# Antibody mutations against an Xcc1710-like protein

The target was an Xcc1710-like domain-containing protein from Alphaproteobacteria.

Target sequence: MDITPHIRESQVVVDGYGDGGFRINGERREGGLIVLETEALSIPAVSMDDLTPAVLQPLVDRADVLDVVIFGTGARMAFLSPEVMELLDRHRIGFDPMDTGAACRSFNVLVTEDRRAAAVLLPV

Starting Fv, with heavy (H:) and light (L:) chains each numbered sequentially: VH: QVQLVQSGAEVKKPGASVKVSCKASGYTLTLDAIHWVRQAPGQRLEWMGWIDLNAGMTKYSQKFQGRVTITRDTSASTAYMELSSLRSEDTAVYYCAGEGSGDGSFFTLGYWGQGTLVTVSS VL: DIQMTQSPSTLSASVGDRVTITCRASQSIRNLLAWYQQKPGKAPKLLIYDASTLQSGVPSRFSGSGSGTEFTLTISSLQPDDFATYYCQQARRLPTTFGQGTKVEIK

The predicted pose of the binder on its target:
Amino acid sequence: MDITPHIRESQVVVDGYGDGGFRINGERREGGLIVLETEALSIPAVSMDDLTPAVLQPLVDRADVLDVVIFGTGARMAFLSPEVMELLDRHRIGFDPMDTGAACRSFNVLVTEDRRAAAVLLPV
Amino acid sequence: QVQLVQSGAEVKKPGASVKVSCKASGYTLTLDAIHWVRQAPGQRLEWMGWIDLNAGMTKYSQKFQGRVTITRDTSASTAYMELSSLRSEDTAVYYCAGEGSGDGSFFTLGYWGQGTLVTVSS
Amino acid sequence: DIQMTQSPSTLSASVGDRVTITCRASQSIRNLLAWYQQKPGKAPKLLIYDASTLQSGVPSRFSGSGSGTEFTLTISSLQPDDFATYYCQQARRLPTTFGQGTKVEIK
Repeated sequence: MDITPHIRESQVVVDGYGDGGFRINGERREGGLIVLETEALSIPAVSMDDLTPAVLQPLVDRADVLDVVIFGTGARMAFLSPEVMELLDRHRIGFDPMDTGAACRSFNVLVTEDRRAAAVLLPV
Repeated sequence: QVQLVQSGAEVKKPGASVKVSCKASGYTLTLDAIHWVRQAPGQRLEWMGWIDLNAGMTKYSQKFQGRVTITRDTSASTAYMELSSLRSEDTAVYYCAGEGSGDGSFFTLGYWGQGTLVTVSS
Repeated sequence: DIQMTQSPSTLSASVGDRVTITCRASQSIRNLLAWYQQKPGKAPKLLIYDASTLQSGVPSRFSGSGSGTEFTLTISSLQPDDFATYYCQQARRLPTTFGQGTKVEIK
């Protein structure tokens, strides 16, 4: 008997990253993304300097169903700006910055474990 | 070309611990993560856990939770797997295996160490 | 855990034969399946990932197909170097899991 919950076909999986984008559920996406359990949203950000509160509005819109946001900050881990940290604190959203590859792996694991997580992924 | 070189074979008594090292060397391609996979005699490959080499995040198979610890030393390009409270059924070849940066699918194991035989006997 | 079942467990074949090995997942893994070759005393070697993508350096006589829950590995014309045990692996979720293996032996 298979006791593992079935993975829904609509569930986002990050299949790969590199060359300025990502492969999401088999489809190539260029540039930065916010990925959620069942959708991937393009954002106008390719570097940490582009991550402003306005760019992160989709996370704010979903604050009541998110516990943590993984930030893929590029080739190396970078700290979030105080402005972004204050936004996330204000909405009670936890955050964890790391390099983009680690973020993709972390997101894939967390959402298949029924964790309420999103990821903001900057391309490398 | 990336090469993974593991520490040598070990013989342990029940109740002991073992720590196996996995040193990465080579140029051109960096690894994103190291997995540990074991194979008991005549049995299938069994995943034990992994570590993301940059972020240090780990996950362990539920079967080994509480007995396995995976760590890395980034300055030495080395990952370690420690398995405690050894039993005779832990006798197996232990492999480290790597994911490359940005190529292939995640959790696909393109690079393998030579394996480390751990024998647990009284 | 997602269970992976291979068939056959053992297969006898001659050089030049077309060999087909199947792998079934207990739930859909889309195309996130890899195939490995293992010879006695050696580590596994990745042959195919994403169900059908050939790893660099792997001979073109190896091919993979399938999606969802049913997958095949085909060796179009078996060579002496191909007598080994073959494993499938699902890469969809952790714990990643392997099939029980298919031993390809000399007939």

All structures and outcomes below are computational predictions, and none was measured in a laboratory.

## Design 1

The starting Fv, the first template, received D to N at position H:32 and G to P at position H:102, and ranked far worse. In CDR-H1, H:D32 had formed a hydrogen bond with Y17 and a salt bridge with R105 (unprefixed residues are the target's). Asparagine removed that charge, while proline constrained CDR-H3. Either may have mattered, but no reliable bound arrangement emerged.

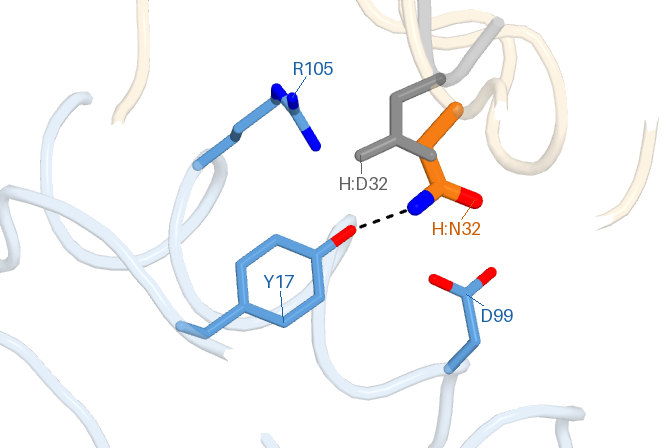
D to N at position H:32 near Y17, D99 and R105, with the old side chain gray, the new one orange and target residues blue. Dashes in these pictures mark polar contacts in a single prediction; the text goes by what most predictions agree on, which may be fewer bonds.

## Design 2

Two CDR-L1 mutations, Q to L at position L:27 and R to Q at position L:30, had a negative predicted effect. Leucine could not reproduce the hydrogen bonds from L:Q27 to the backbone of P5 and I7. L:R30 had rested against V13 and hydrogen-bonded to N25, whereas the shorter glutamine only grazed N25.

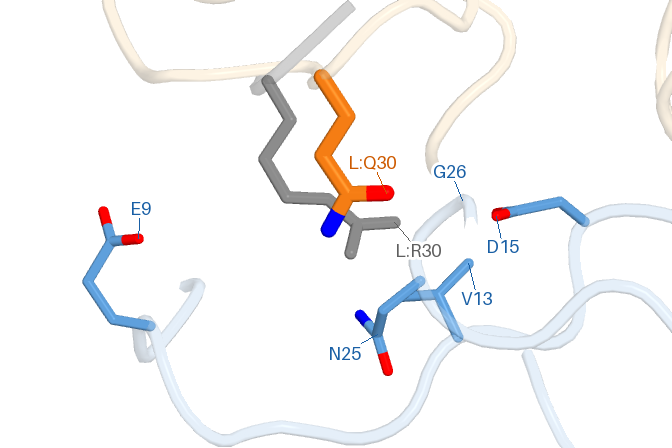
R to Q at position L:30, with E9, V13, D15 and N25.

## Design 3

With F to L at position H:106 and R to F at position L:93, the design was expected to be a weaker binder. In CDR-H3, H:F106 had lain across the V14–Y17 stretch and helical C104 and R105. Leucine gained a backbone hydrogen bond with D15 but lost V14 and G16. In CDR-L3, phenylalanine touched only I7, giving up arginine's hydrogen bonds to the P5 and T112 backbone.

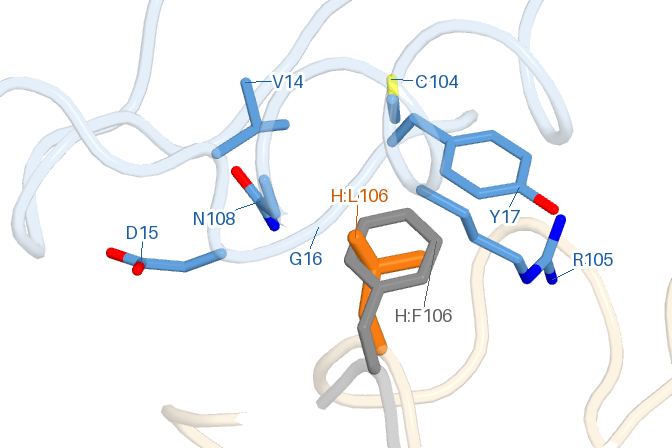
F to L at position H:106, with V14–Y17, C104 and R105.

## Design 4

G to L at position H:102, together with S to D at position L:28, was predicted to be severely damaging. H:G102 had only brushed Y17, and L:S28 had hydrogen-bonded to E9. Aspartate might repel that glutamate, or leucine might crowd CDR-H3, but the complex was too uncertain to distinguish these explanations.

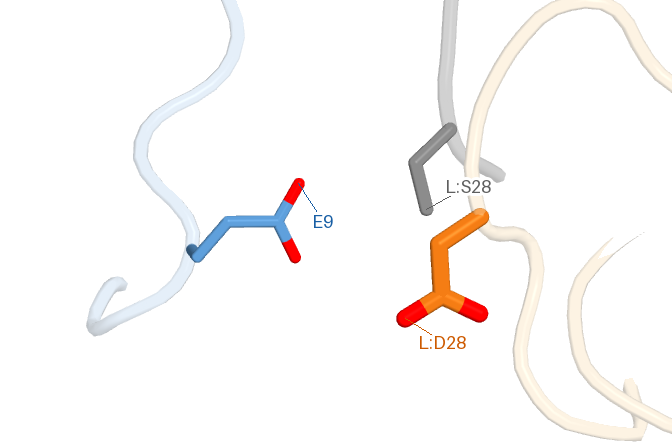
S to D at position L:28, with E9.

## Design 5

Combining F to W at position H:106 with R to K at position L:93 ranked far worse. No dependable binding mode was found. Tryptophan may have been too large for the space between Y17 and C104, while lysine kept arginine's charge but offered fewer hydrogen-bonding options.

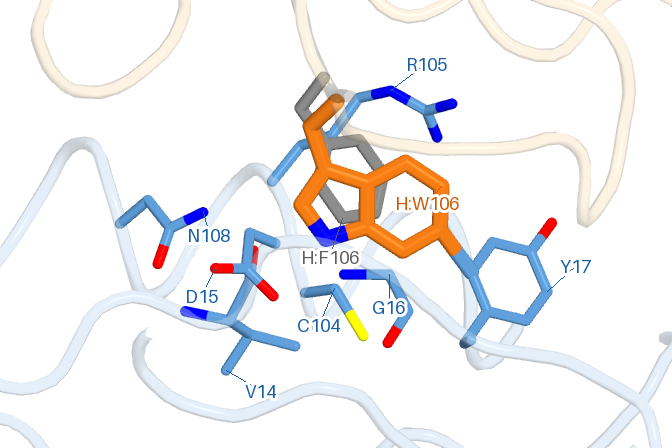
F to W at position H:106, with V14–Y17, C104 and R105.

## Design 6

The single mutation F to I at position H:106 was predicted to be advantageous and entered the template. Isoleucine kept the packing against V14–Y17 and C104 and added a backbone hydrogen bond with D15. H:A33 now met R105 and H:S105 hydrogen-bonded to R23, although the H:D32 salt bridge disappeared. A compact, β-branched side chain may have seated the loop better against the target's strand.

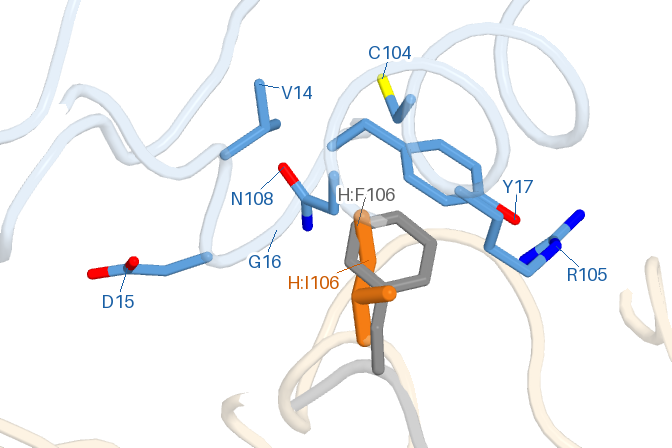
F to I at position H:106, with V14–Y17, C104 and R105.

## Design 7

G to N at position H:102 and G to Y at position H:104 were predicted to be tolerated, leaving the template unchanged. Asparagine made no lasting contact. Tyrosine replaced the glycine's backbone hydrogen bond to R23 with packing and a backbone bond at Y17, apparently an even exchange.

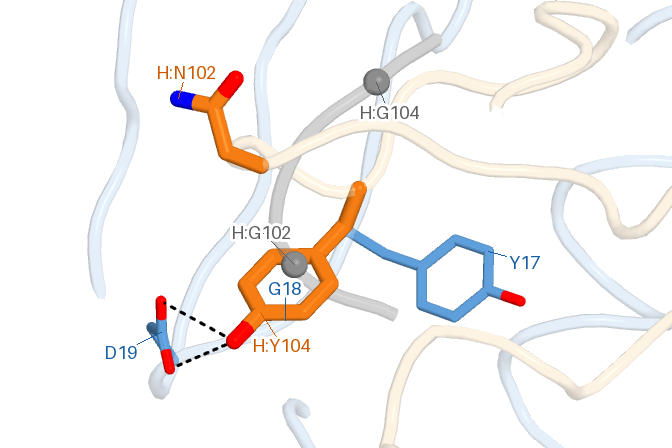
G to Y at position H:104 and G to N at position H:102, with Y17, G18 and D19.

## Design 8

The predicted effect of E to Q at position H:99 with S to W at position H:101 was strongly negative. H:E99 in CDR-H3 had formed a salt bridge with R105, which neutral glutamine scarcely reached. Tryptophan kept serine's contact with Y17 and extended to V124. The lost charge pair was a plausible cause, though the added bulk could also have contributed.

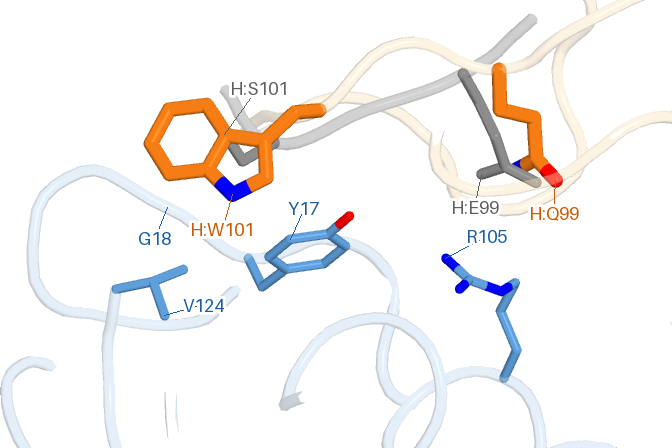
S to W at position H:101 and E to Q at position H:99, with Y17, R105 and V124.

## Design 9

D to E at position H:32 and R to Q at position L:93 gave a design expected to be a stronger binder, and both were carried forward. The longer glutamate kept the hydrogen bond to Y17 and restored a salt bridge with R105, despite lying near acidic D99. Glutamine traded arginine's contacts with T4, P5 and T112 for packing against I7. Neither mutation was tested alone, so the credit remained shared.

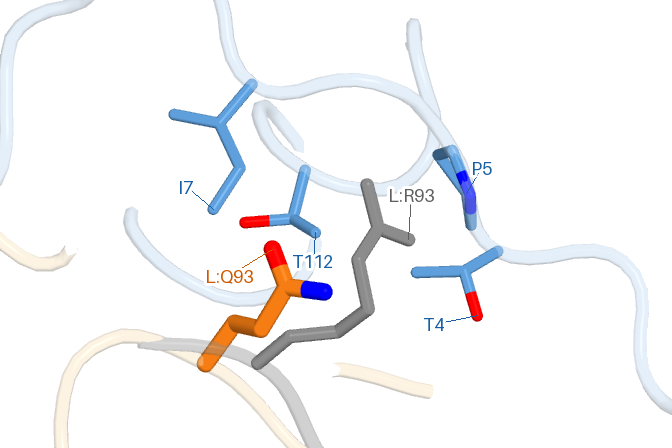
R to Q at position L:93, with T4, P5, I7 and T112.

## Design 10

E to S at position H:32, paired with R to Q at position L:30, ranked worse. Serine hydrogen-bonded to Y17 and R105 but could not form a salt bridge. Glutamine kept a bond to the E9 backbone while losing arginine's contacts with Q11 and N25. Both positions had become shorter and neutral, which may have suited this polar surface less well.

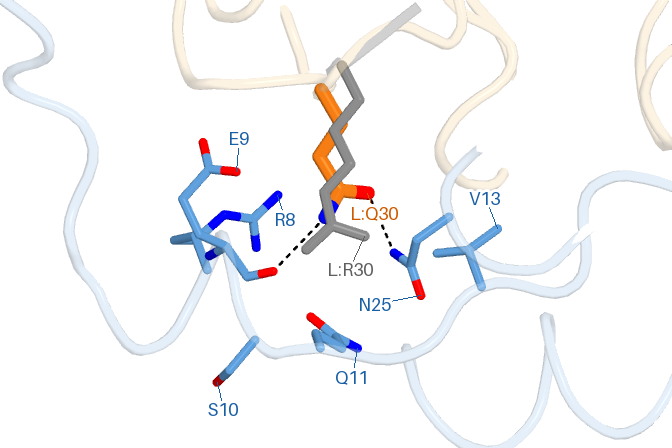
R to Q at position L:30, with E9, Q11, V13 and N25.

## Design 11

On its own, E to R at position H:99 was predicted to be highly damaging. The arginine contacted Y17 instead of R105, and H:E32 also lost its salt bridge with R105. New contacts from H:L31 did not compensate. Together with design 8, this suggested that R105 needed an acidic partner here.

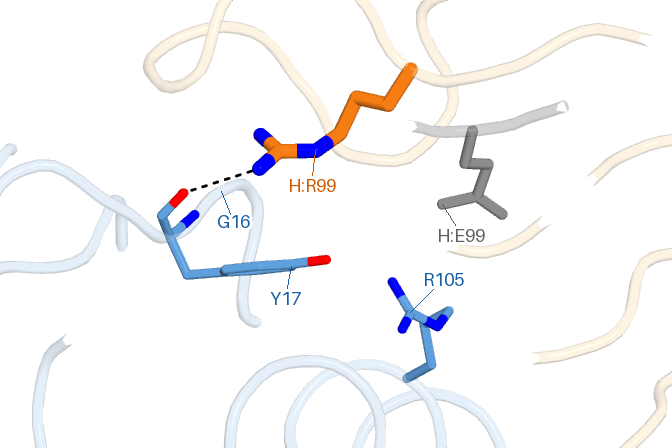
E to R at position H:99, with G16, Y17 and R105.

## Design 12

A to W at position H:33 yielded what was expected to be a much weaker binder. Alanine had sat against R105; tryptophan covered G101 and A102 as well. However, both H:E32 and H:D52 lost their salt bridges with R105, suggesting that the large ring disturbed the acidic groups around it.

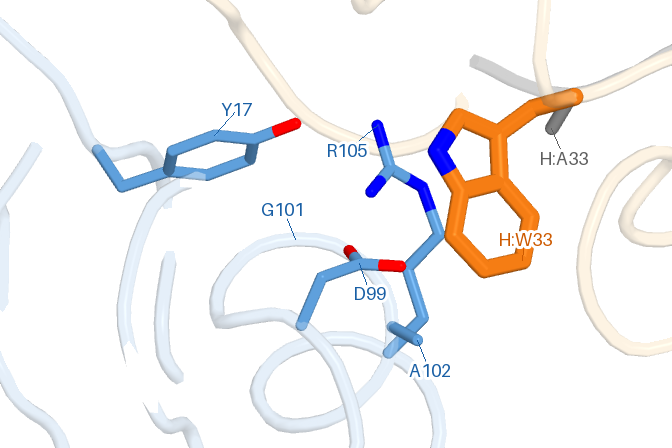
A to W at position H:33, with G101, A102 and R105.

## Design 13

M to E at position H:57 and Q to G at position L:93 had a negative predicted effect. In CDR-H2, methionine's packing against helical S106 gave way to a hydrogen bond. Glycine lost the contact with I7, and neighbouring L:R92 left V13. Reduced packing in either chain could have explained the decline.

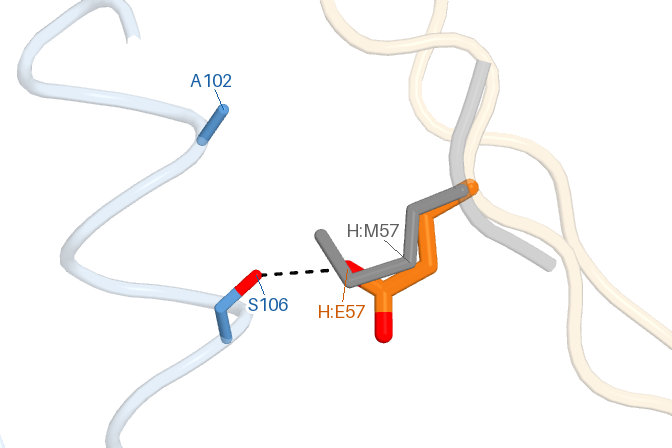
M to E at position H:57, with A102 and S106.

## Design 14

G to S at position H:102 with G to A at position H:104 ranked about level with the template, which was retained. Serine, like glycine, only skimmed Y17 and G18, and alanine lost the backbone bond to R23. H:E32 lost its salt bridge with R105 without evident cost. As in design 7, these glycines appeared replaceable.

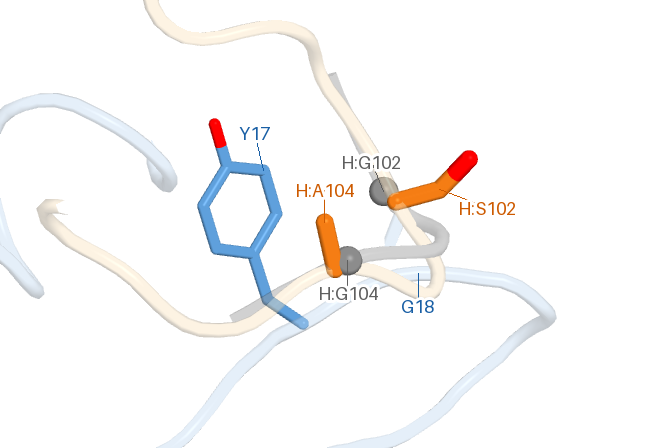
G to A at position H:104 and G to S at position H:102, with Y17 and G18.

## Design 15

D to E at position H:52 and T to S at position L:96 had a positive predicted effect, producing a new template. In CDR-H2, glutamate stayed against A102 and packed along R105 in place of aspartate's salt bridge; the H:E32 bridge also disappeared. Meanwhile, H:M57 reached L110, and the backbones of H:G100 and H:G102 bonded to R105 and Y17, respectively. Neither residue at L:96 held a target contact, so any contribution there was presumably indirect. The gain may have reflected a better overall fit.

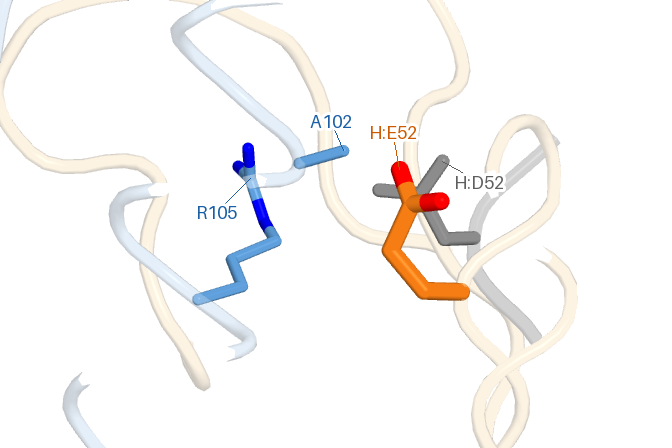
D to E at position H:52, with A102 and R105.

## Design 16

A to Q at position H:33 combined with K to N at position H:59 ranked far worse. Glutamine pressed against R105, which alanine had only grazed, and H:E32 regained its salt bridge. However, asparagine lost lysine's salt bridge with E113, and H:W50 parted from V109. Either the missing charge or crowding at H:33 could have been responsible.

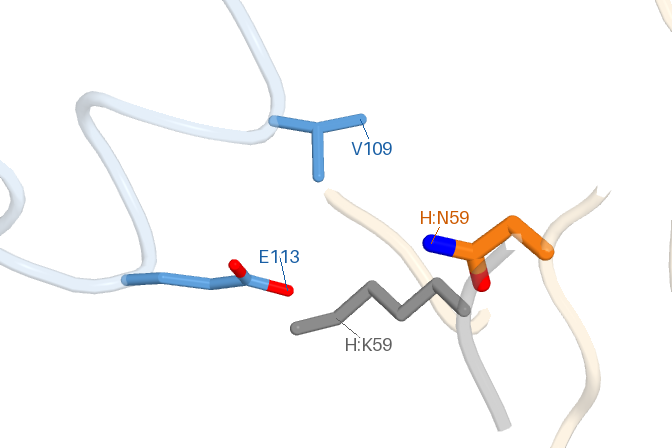
K to N at position H:59, with V109 and E113.

## The best design and the target's preferences

Design 15 was the best overall, ranking far better than the start, with a confidently predicted interface. It carried H:E32, H:E52, H:I106, L:Q93 and L:S96.

Final sequence: VH: QVQLVQSGAEVKKPGASVKVSCKASGYTLTLEAIHWVRQAPGQRLEWMGWIELNAGMTKYSQKFQGRVTITRDTSASTAYMELSSLRSEDTAVYYCAGEGSGDGSIFTLGYWGQGTLVTVSS VL: DIQMTQSPSTLSASVGDRVTITCRASQSIRNLLAWYQQKPGKAPKLLIYDASTLQSGVPSRFSGSGSGTEFTLTISSLQPDDFATYYCQQARQLPSTFGQGTKVEIK

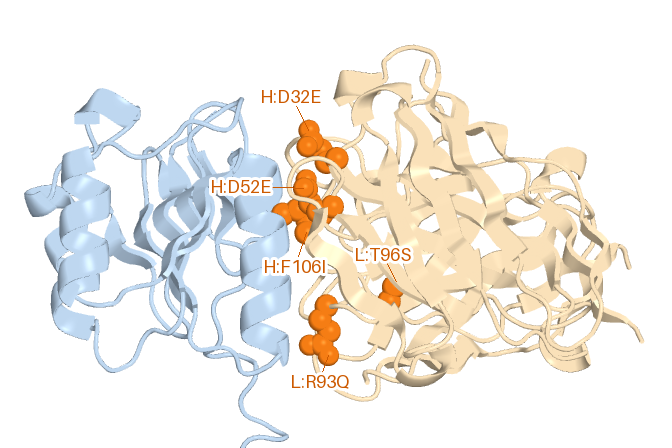
The final complex, with the target pale blue, the binder pale orange and side chains that differ from the start as orange spheres.

The predictions favored an interface centred on R105, with glutamate at H:99 supplying the salt bridge. Glutamates at H:32 and H:52 packed alongside, although both arrived with other mutations. H:W50, H:M57 and H:F107 covered the same helix around V109, while isoleucine was preferred to phenylalanine at H:106, against V14 and Y17.

Around this centre, the favored design paired complementary charges: H:K59 with E113, L:R30 with D15, and both H:D103 and L:D50 with R23. L:R92 and L:Q93 added contacts at Q11, V13 and T112, while H:102 and H:104 accepted some substitutions without benefit.

The predictions argued most clearly against a positive charge at H:99 and a bulky residue at H:33. Paired mutations also cautioned, less conclusively, against neutralizing H:32, H:59, H:99 or L:30, placing tryptophan at H:106, or putting proline or leucine at H:102. Overall, they favored acidic partners and room for R105, flanked by closely fitting hydrophobic side chains.